Stepwise mutation of a nanobody against a YafQ family toxin

The target is a YafQ family toxin of a type II toxin-antitoxin system from Gammaproteobacteria.

Target sequence: MRRSCSRTSAYDVPAGRTHRFKKDVALARRRGKDLSKLRHILERLIAEEPLSDRHRDHPLIGDDVGRSECRVEPDWLLLYKLEGEDIIFERTGPHADLFR

Starting nanobody, numbered sequentially along the chain: QVQLQESGGGLVQAGGSLRLSCAASGGTSSLGIMGWFRQAPGKEREFVAASSRSGRSTYYADSVRGRFTISRDNAKNTVYLEMNSLKPEDTAVYYCAAGTGLTRSALRESNVKFWGQGTQVTVSS

Predicted structure:
């Protein structure tokens, strides 16, 4: 059964996932990554709840698009951006895959 | 390009109140967390308050908690700082700050993407 993402409450940020993000998640699964770690971070970002400092959420320097990066694990990154009322999850994976 | 314009600063007697406004313009669809820093003469710039994009999460420096209230009006792309029970120690230039991220970490000083030009607040005894 497909797990339903939390739909918006009065305070939740609407969220989207790019086609490439979905492929990135499928690849992470094939590589044996624990997707529950990723889901936890996505849920906190959608709810605008704090992330612990180990996730190093920060804006990308010099990125005119306004993307932010955080760490699921030391070499497992999540890229996202804000677009109007939406949060858009763009990419996830190791640094080498995302910044080649 | 995003621009932040502060207003509402001025001279006030101790115990008084002021309300600062910061209006964002240009490219605002990517803006997330917004807030305020301040810099007193001879001191480093310090965090004051922040509001998440939805306004649901607010953050305050310990020195202002209970006296200052941050709010925002996303229809106007404006953030407000209501400052009550002002003390001479609150005298500073207040800067609006904005990031493109969702969490408080996007308003750590080194991560701030956009700064306003600052507005002077002077609290006389």
């Amino acid at each position: 059964m497909r797990r339903s993402c939390s739909r918006t409450s009065a305070y939740d940020v609407p969220a989207g996932r790019t086609h490439r993000f979905k492929k990135d998640v499928a690849l992470a699964r094939r590589r044996g990554k624990d997707l529950s770690k990723l889901r936890h971070i996505l849920e906190r970002l959608i709810a605008e709840e704090p992330l612990s400092d180990r996730h190093r959420d920060h804006p990308l320097i010099g990125d005119d698009v306004g993307r932010s990066e955080c760490r699921v694990e030391p070499d497992w990154l999540l890229l996202y951006k804000l677009e109007g009322e939406d949060i858009i999850f763009e990419r996830t994976g190791p640094h080498a895959d995302l910044f080649r | 390009q995003v621009q932040l314009q502060e207003s509402g600063g001025g001279l006030v007697q101790a115990g008084g109140s002021l309300r600062l406004s910061c209006a964002a313009s240009g490219g605002t669809s990517s803006l997330g967390i917004m807030g305020w820093f301040r810099q007193a003469p001879g001191k480093e710039r310090e965090f004051v308050a922040a509001s998440s994009r939805s306004g649901r999460s607010t953050y305050y420096a310990d020195s202002v908690r209970g006296r200052f209230t941050i709010s925002r009006d996303n229809a106007k792309n404006t953030v407000y700082l209501e400052m009550n029970s002002l003390k001479p120690e609150d005298t500073a230039v207040y800067y609006c700050a904005a990031g493109t991220g969702l969490t408080r970490s996007a308003l750590r000083e080194s991560n701030v993407k956009f700064w306003g030009q600052g507005t002077q607040v002077t609290v006389s005894s």

All structures and changes in binding described here are computed predictions, not measurements.

1. The first step makes R53Q in the nanobody's CDR2. The starting design has no reliable docked structure, so R53 has no assignable contacts. With R53Q in place, predicted binding is weaker than for the start. The variant is also unplaced, leaving no contacts to explain the loss, and the start remains the current lead.

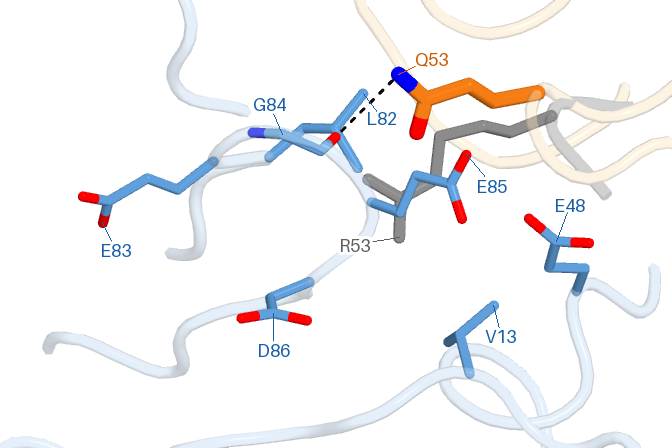
R53Q near target E48 and L82 to D86, with the old side chain gray, the new one orange and target residues blue. The close-ups each come from a single predicted structure, whose polar contacts are dashed; only those that persist from model to model count as bonds in the text.

2. R56I replaces another CDR2 arginine of unknown contacts with a branched hydrophobic residue. Predicted affinity worsens. Again no dependable binding mode emerges, so the cause is unclear and the mutation is dropped.

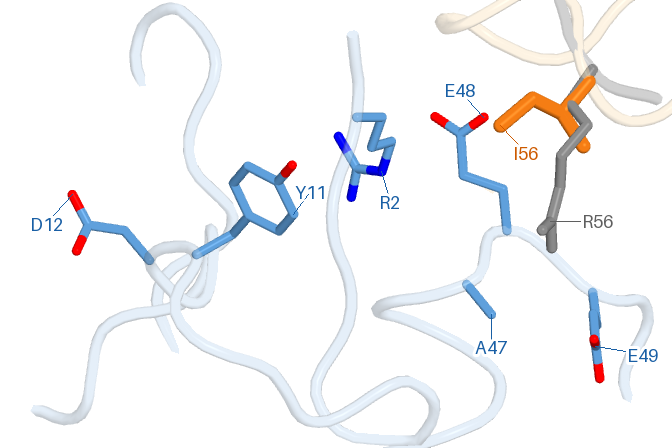
R56I beside target A47, E48 and E49.

3. A106H changes a CDR3 alanine, likewise without assignable contacts. Once it is made, the modelled interaction is greatly strengthened, and this variant becomes the current lead. A well-defined complex appears, in which H106 hydrogen bonds to target D57, S68 and Y80 and rests against D57, H58, P59 and S68. The imidazole ring can both donate and accept hydrogen bonds, and probably anchors CDR3 in this polar site as a methyl group cannot.

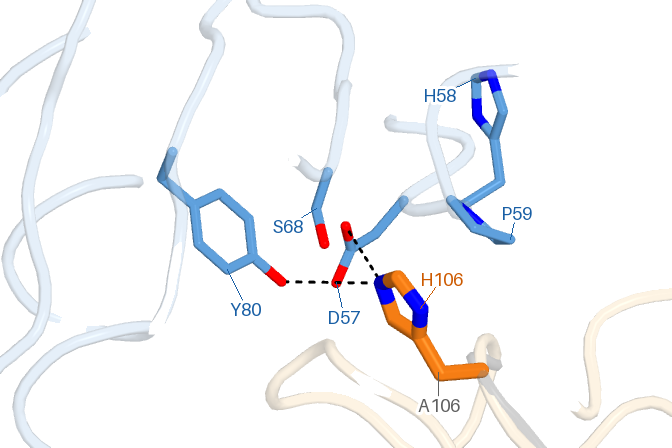
A106H among target D57, H58, P59, S68 and Y80.

4. This step combines R53N, G101W and K113F. In the current lead, R53 forms a salt bridge with target E48, lies against L82 and hydrogen bonds to the backbone of G84, E85 and D86. In CDR3, G101 only grazes target S68, Y80 and L82, while K113 rests on P59. The resulting nanobody is predicted to bind far more loosely and is discarded. It docks differently: N53 loses the salt bridge and two of those backbone partners, W101 meets target P50, and F113 lies on H58 and P59. Lost charge and added bulk are both plausible causes, and they cannot be separated.

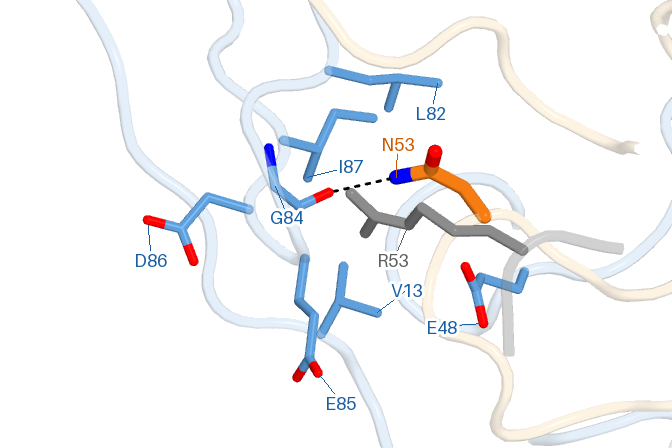
R53N with target E48, L82 and G84 to I87.

5. L102S alters a CDR3 leucine that nestles among target L45, Y80, L82 and I87 and hydrogen bonds to Y80 through its backbone. The mutation makes for a much worse binder in the model and is rejected. The complex is no longer well defined, probably because serine is too short to fill this largely hydrophobic site.

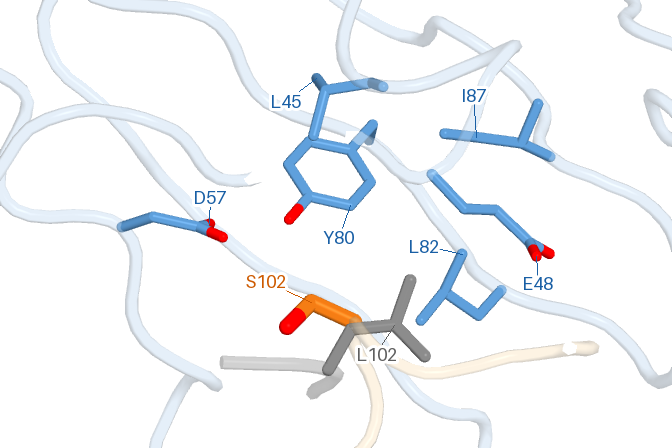
L102S with target L45, Y80, L82 and I87.

6. T103A changes the next CDR3 residue, which packs against target L51 and D57 and hydrogen bonds to D57. With alanine there, predicted binding is far weaker, so T103 stays. The variant cannot be placed reliably. Threonine offers a hydroxyl for the aspartate and a branched shape for packing, and losing both likely loosens the loop's hold.

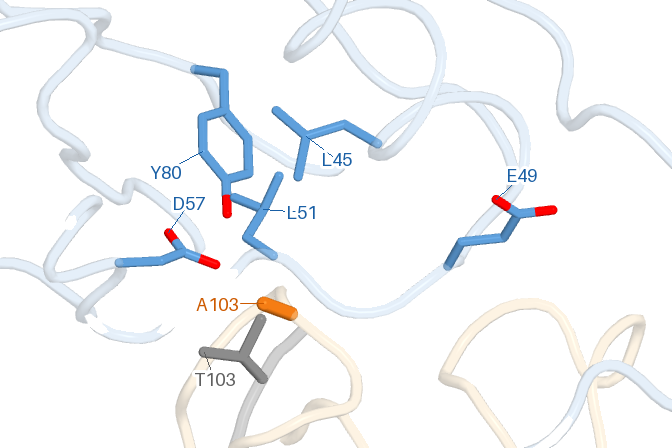
T103A near target L51, D57 and Y80.

7. S105Q lengthens a CDR3 residue that simply rests against target D57. Predicted affinity improves, and the mutation joins A106H in the current lead. Q105 keeps that contact and adds hydrogen bonds to the backbone of target L51, S52, R56 and D57. Its amide apparently reaches main-chain groups that lie beyond the range of serine.

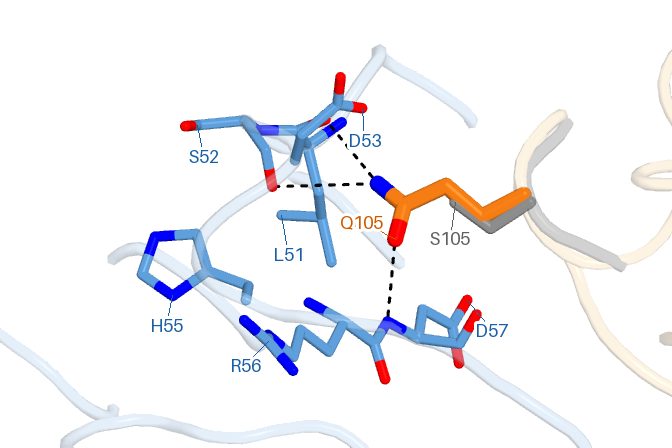
S105Q beside target L51, S52, R56 and D57.

8. S30R, S57N and L102R are introduced together. S30, in CDR1, just brushes target L82; S57, in CDR2, hydrogen bonds to the backbone of target E48; and L102 fills the hydrophobic site. Once they are made, the modelled interaction is severely undermined, and none is kept. No trustworthy structure remains, and this step alone cannot apportion the blame.

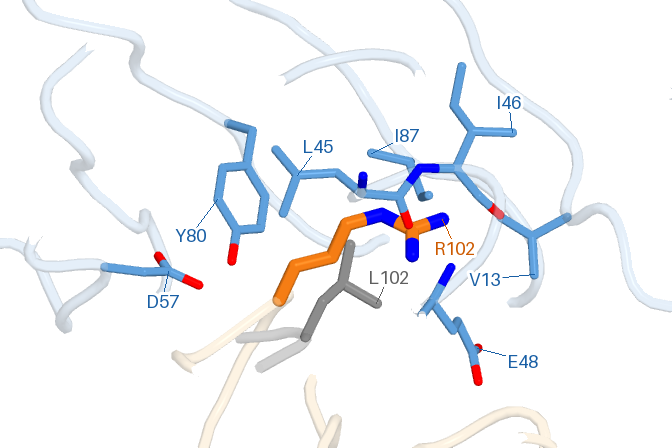
L102R laid onto the earlier design's pose, with target L45, E48, Y80 and I87.

9. This step makes Q105R, R108N and K113A, all in CDR3. Q105 holds the target backbone at L51, S52, R56 and D57, R108 forms a salt bridge with target D53, and K113 lies on P59. The variant is predicted to be a far looser binder and is set aside. It has no settled binding mode, perhaps because three contacts are disturbed at once.

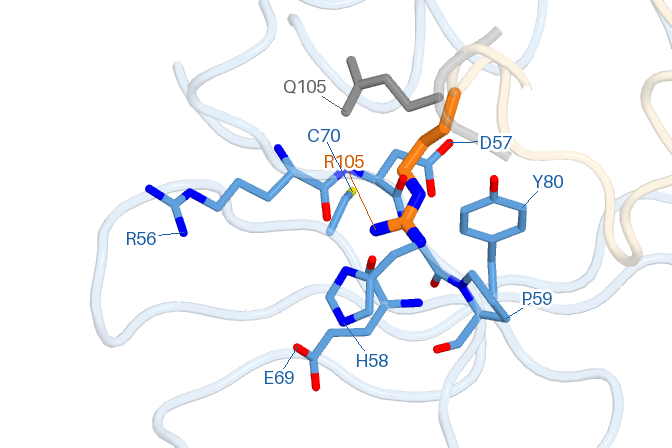
Q105R laid onto the earlier design's pose, with target R56 to P59 and Y80.

10. G32S in CDR1 accompanies S52G and S57T in CDR2. G32 skims target L82, the nanobody's S52 touches and hydrogen bonds to target E48, and S57 binds the backbone of E48. These mutations make for a much worse predicted binder and are not retained. S32 and T57 behave like their predecessors, but G52 scarcely reaches E48. Elsewhere, the nanobody's Y59 gains contact with target P50, and R53 loses its bond to the target's E85 backbone. Removal of the hydroxyl at 52 is a likely cause, though it is not tested alone.

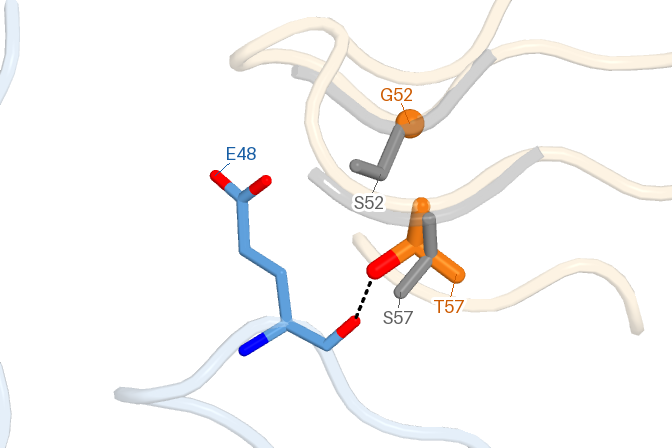
S57T and S52G beside target E48.

11. Q105V replaces the glutamine bonded to the target backbone between L51 and D57. With Q105V in place, computed binding is far weaker, and glutamine stays. No reliable complex is found. Valine cannot form side-chain hydrogen bonds, and its branching may crowd a site that tolerates the smaller serine.

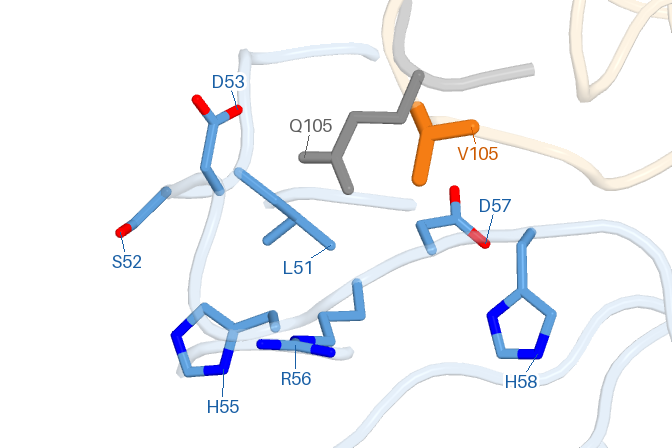
Q105V laid onto the earlier design's pose, with target L51, S52, R56 and D57.

12. L102R is now made alone, replacing the leucine among target L45, Y80, L82 and I87. Predicted affinity worsens sharply, and the current lead stands. The docking becomes uncertain, which suggests that, in this sequence, arginine does not make up for the leucine's packing. This mutation could by itself account for the result of step 8.

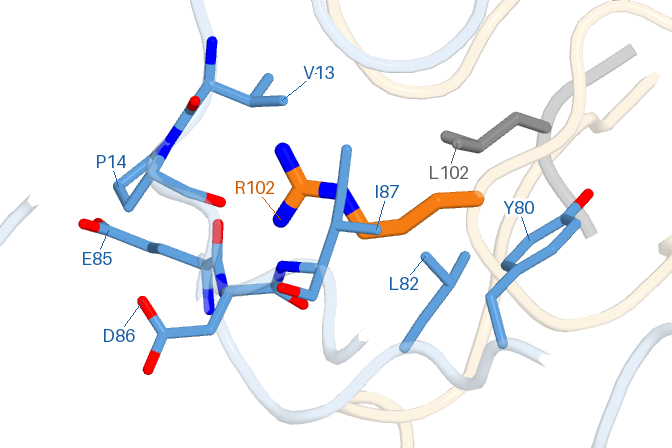
L102R laid onto the earlier design's pose, with target Y80, L82 and I87.

13. S52N, Q105Y and H106N change the nanobody residues that hydrogen bond, respectively, to target E48, the backbone between L51 and D57, and D57 and S68. Once they are made, the predicted interaction is badly undermined, and all are dropped. The variant has no clear placement. Each new side chain can still form hydrogen bonds, so size and geometry probably matter as well as polarity, though the individual effects are unknown.

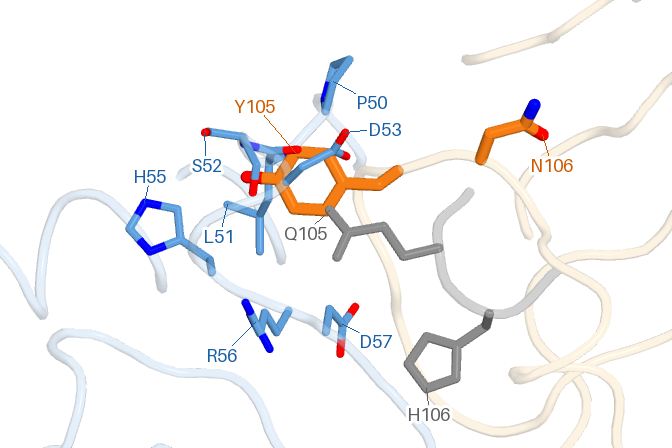
Q105Y and H106N laid onto the earlier design's pose, with target P50 to D53 and H55 to D57.

14. K113H changes the lysine lying against target P59. The resulting nanobody is expected to bind far more loosely, so lysine is kept. The defined complex is lost, which so modest a contact does not readily explain. The lysine may help to shape CDR3, or its charge may suit this acidic face of the target.

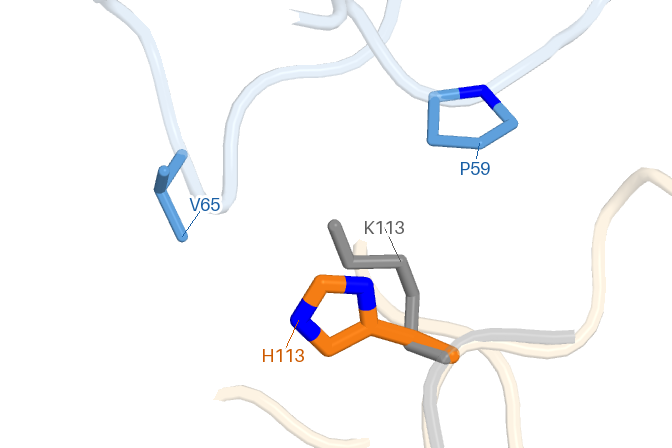
K113H laid onto the earlier design's pose, with target P59 and V65.

15. S30R is made alone, at the CDR1 serine that brushes target L82. It makes for an essentially unchanged binder in the model and is not adopted. R30 only grazes target D64 and L82, apparently too peripheral to matter much.

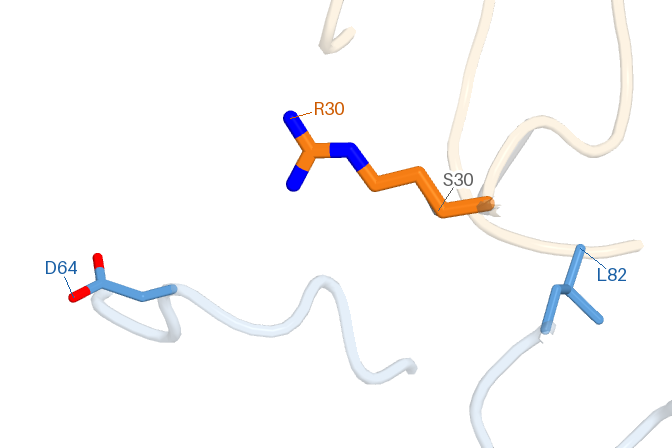
S30R near target D64 and L82.

16. This step combines S30R, L102R and R108Y, replacing the light touch on target L82, the leucine in the hydrophobic site and the salt bridge to target D53. With these in place, predicted binding is stronger, and the variant becomes the current lead. R30 rests on target V65, and Y108 hydrogen bonds to D53. R102 keeps the leucine's contacts while adding a salt bridge to target E48 and a hydrogen bond to the L45 backbone. The nanobody's Y59 gains contact with target P50, and R53 adjusts its hold around E48, G84 and E85. The stem of R102 seems to stand in for leucine while its charged tip finds polar partners. Yet L102R is damaging alone and in step 8, so its fit depends on context. R108Y may enable it, but is never isolated, and the gain belongs to the combination.

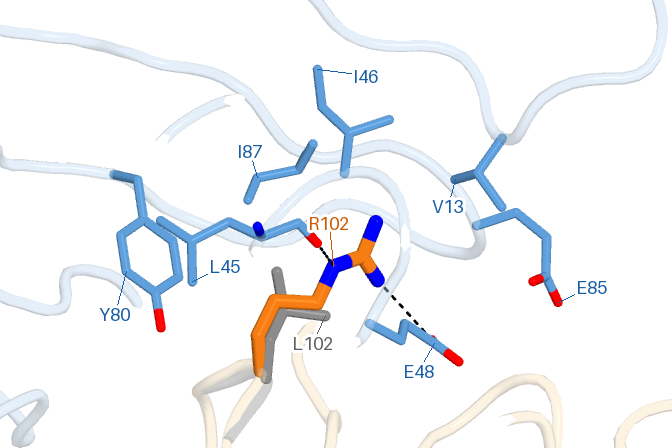
L102R among target L45, E48, Y80 and I87.

The best design overall is that of step 16, which carries S30R, L102R, S105Q, A106H and R108Y. It has a confidently modelled interface and is predicted to bind far better than the start.

Final sequence: QVQLQESGGGLVQAGGSLRLSCAASGGTSRLGIMGWFRQAPGKEREFVAASSRSGRSTYYADSVRGRFTISRDNAKNTVYLEMNSLKPEDTAVYYCAAGTGRTRQHLYESNVKFWGQGTQVTVSS

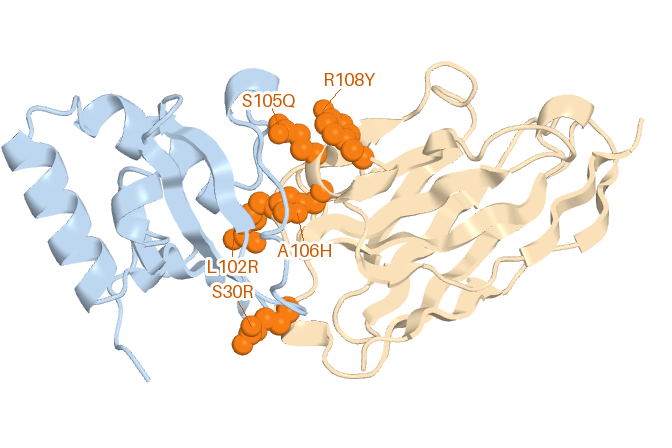
The final complex, with the target pale blue, the nanobody pale orange and side chains that differ from the start as orange spheres.

Against this target, the predictions favor an interface carried by CDR3. Histidine at nanobody position 106 suits the polar site at target D57, S68 and Y80, threonine at 103 binds D57, and glutamine at 105 reaches the backbone of the adjoining loop. Position 102 needs enough hydrocarbon to pack among target L45, Y80, L82 and I87: leucine serves, and arginine is favored only alongside R30 and Y108. Position 108 offers a hydrogen bond or salt bridge to target D53, and lysine is preferred at 113, beside P59. In CDR2, the favored designs keep small hydroxyl side chains at 52, 54 and 57 around target E48, and arginines at 53 and 56. The predictions argue against shrinking 102 or 103, placing valine at 105, replacing K113 or the CDR2 arginines, and assuming that a mutation behaves the same alone as in combination.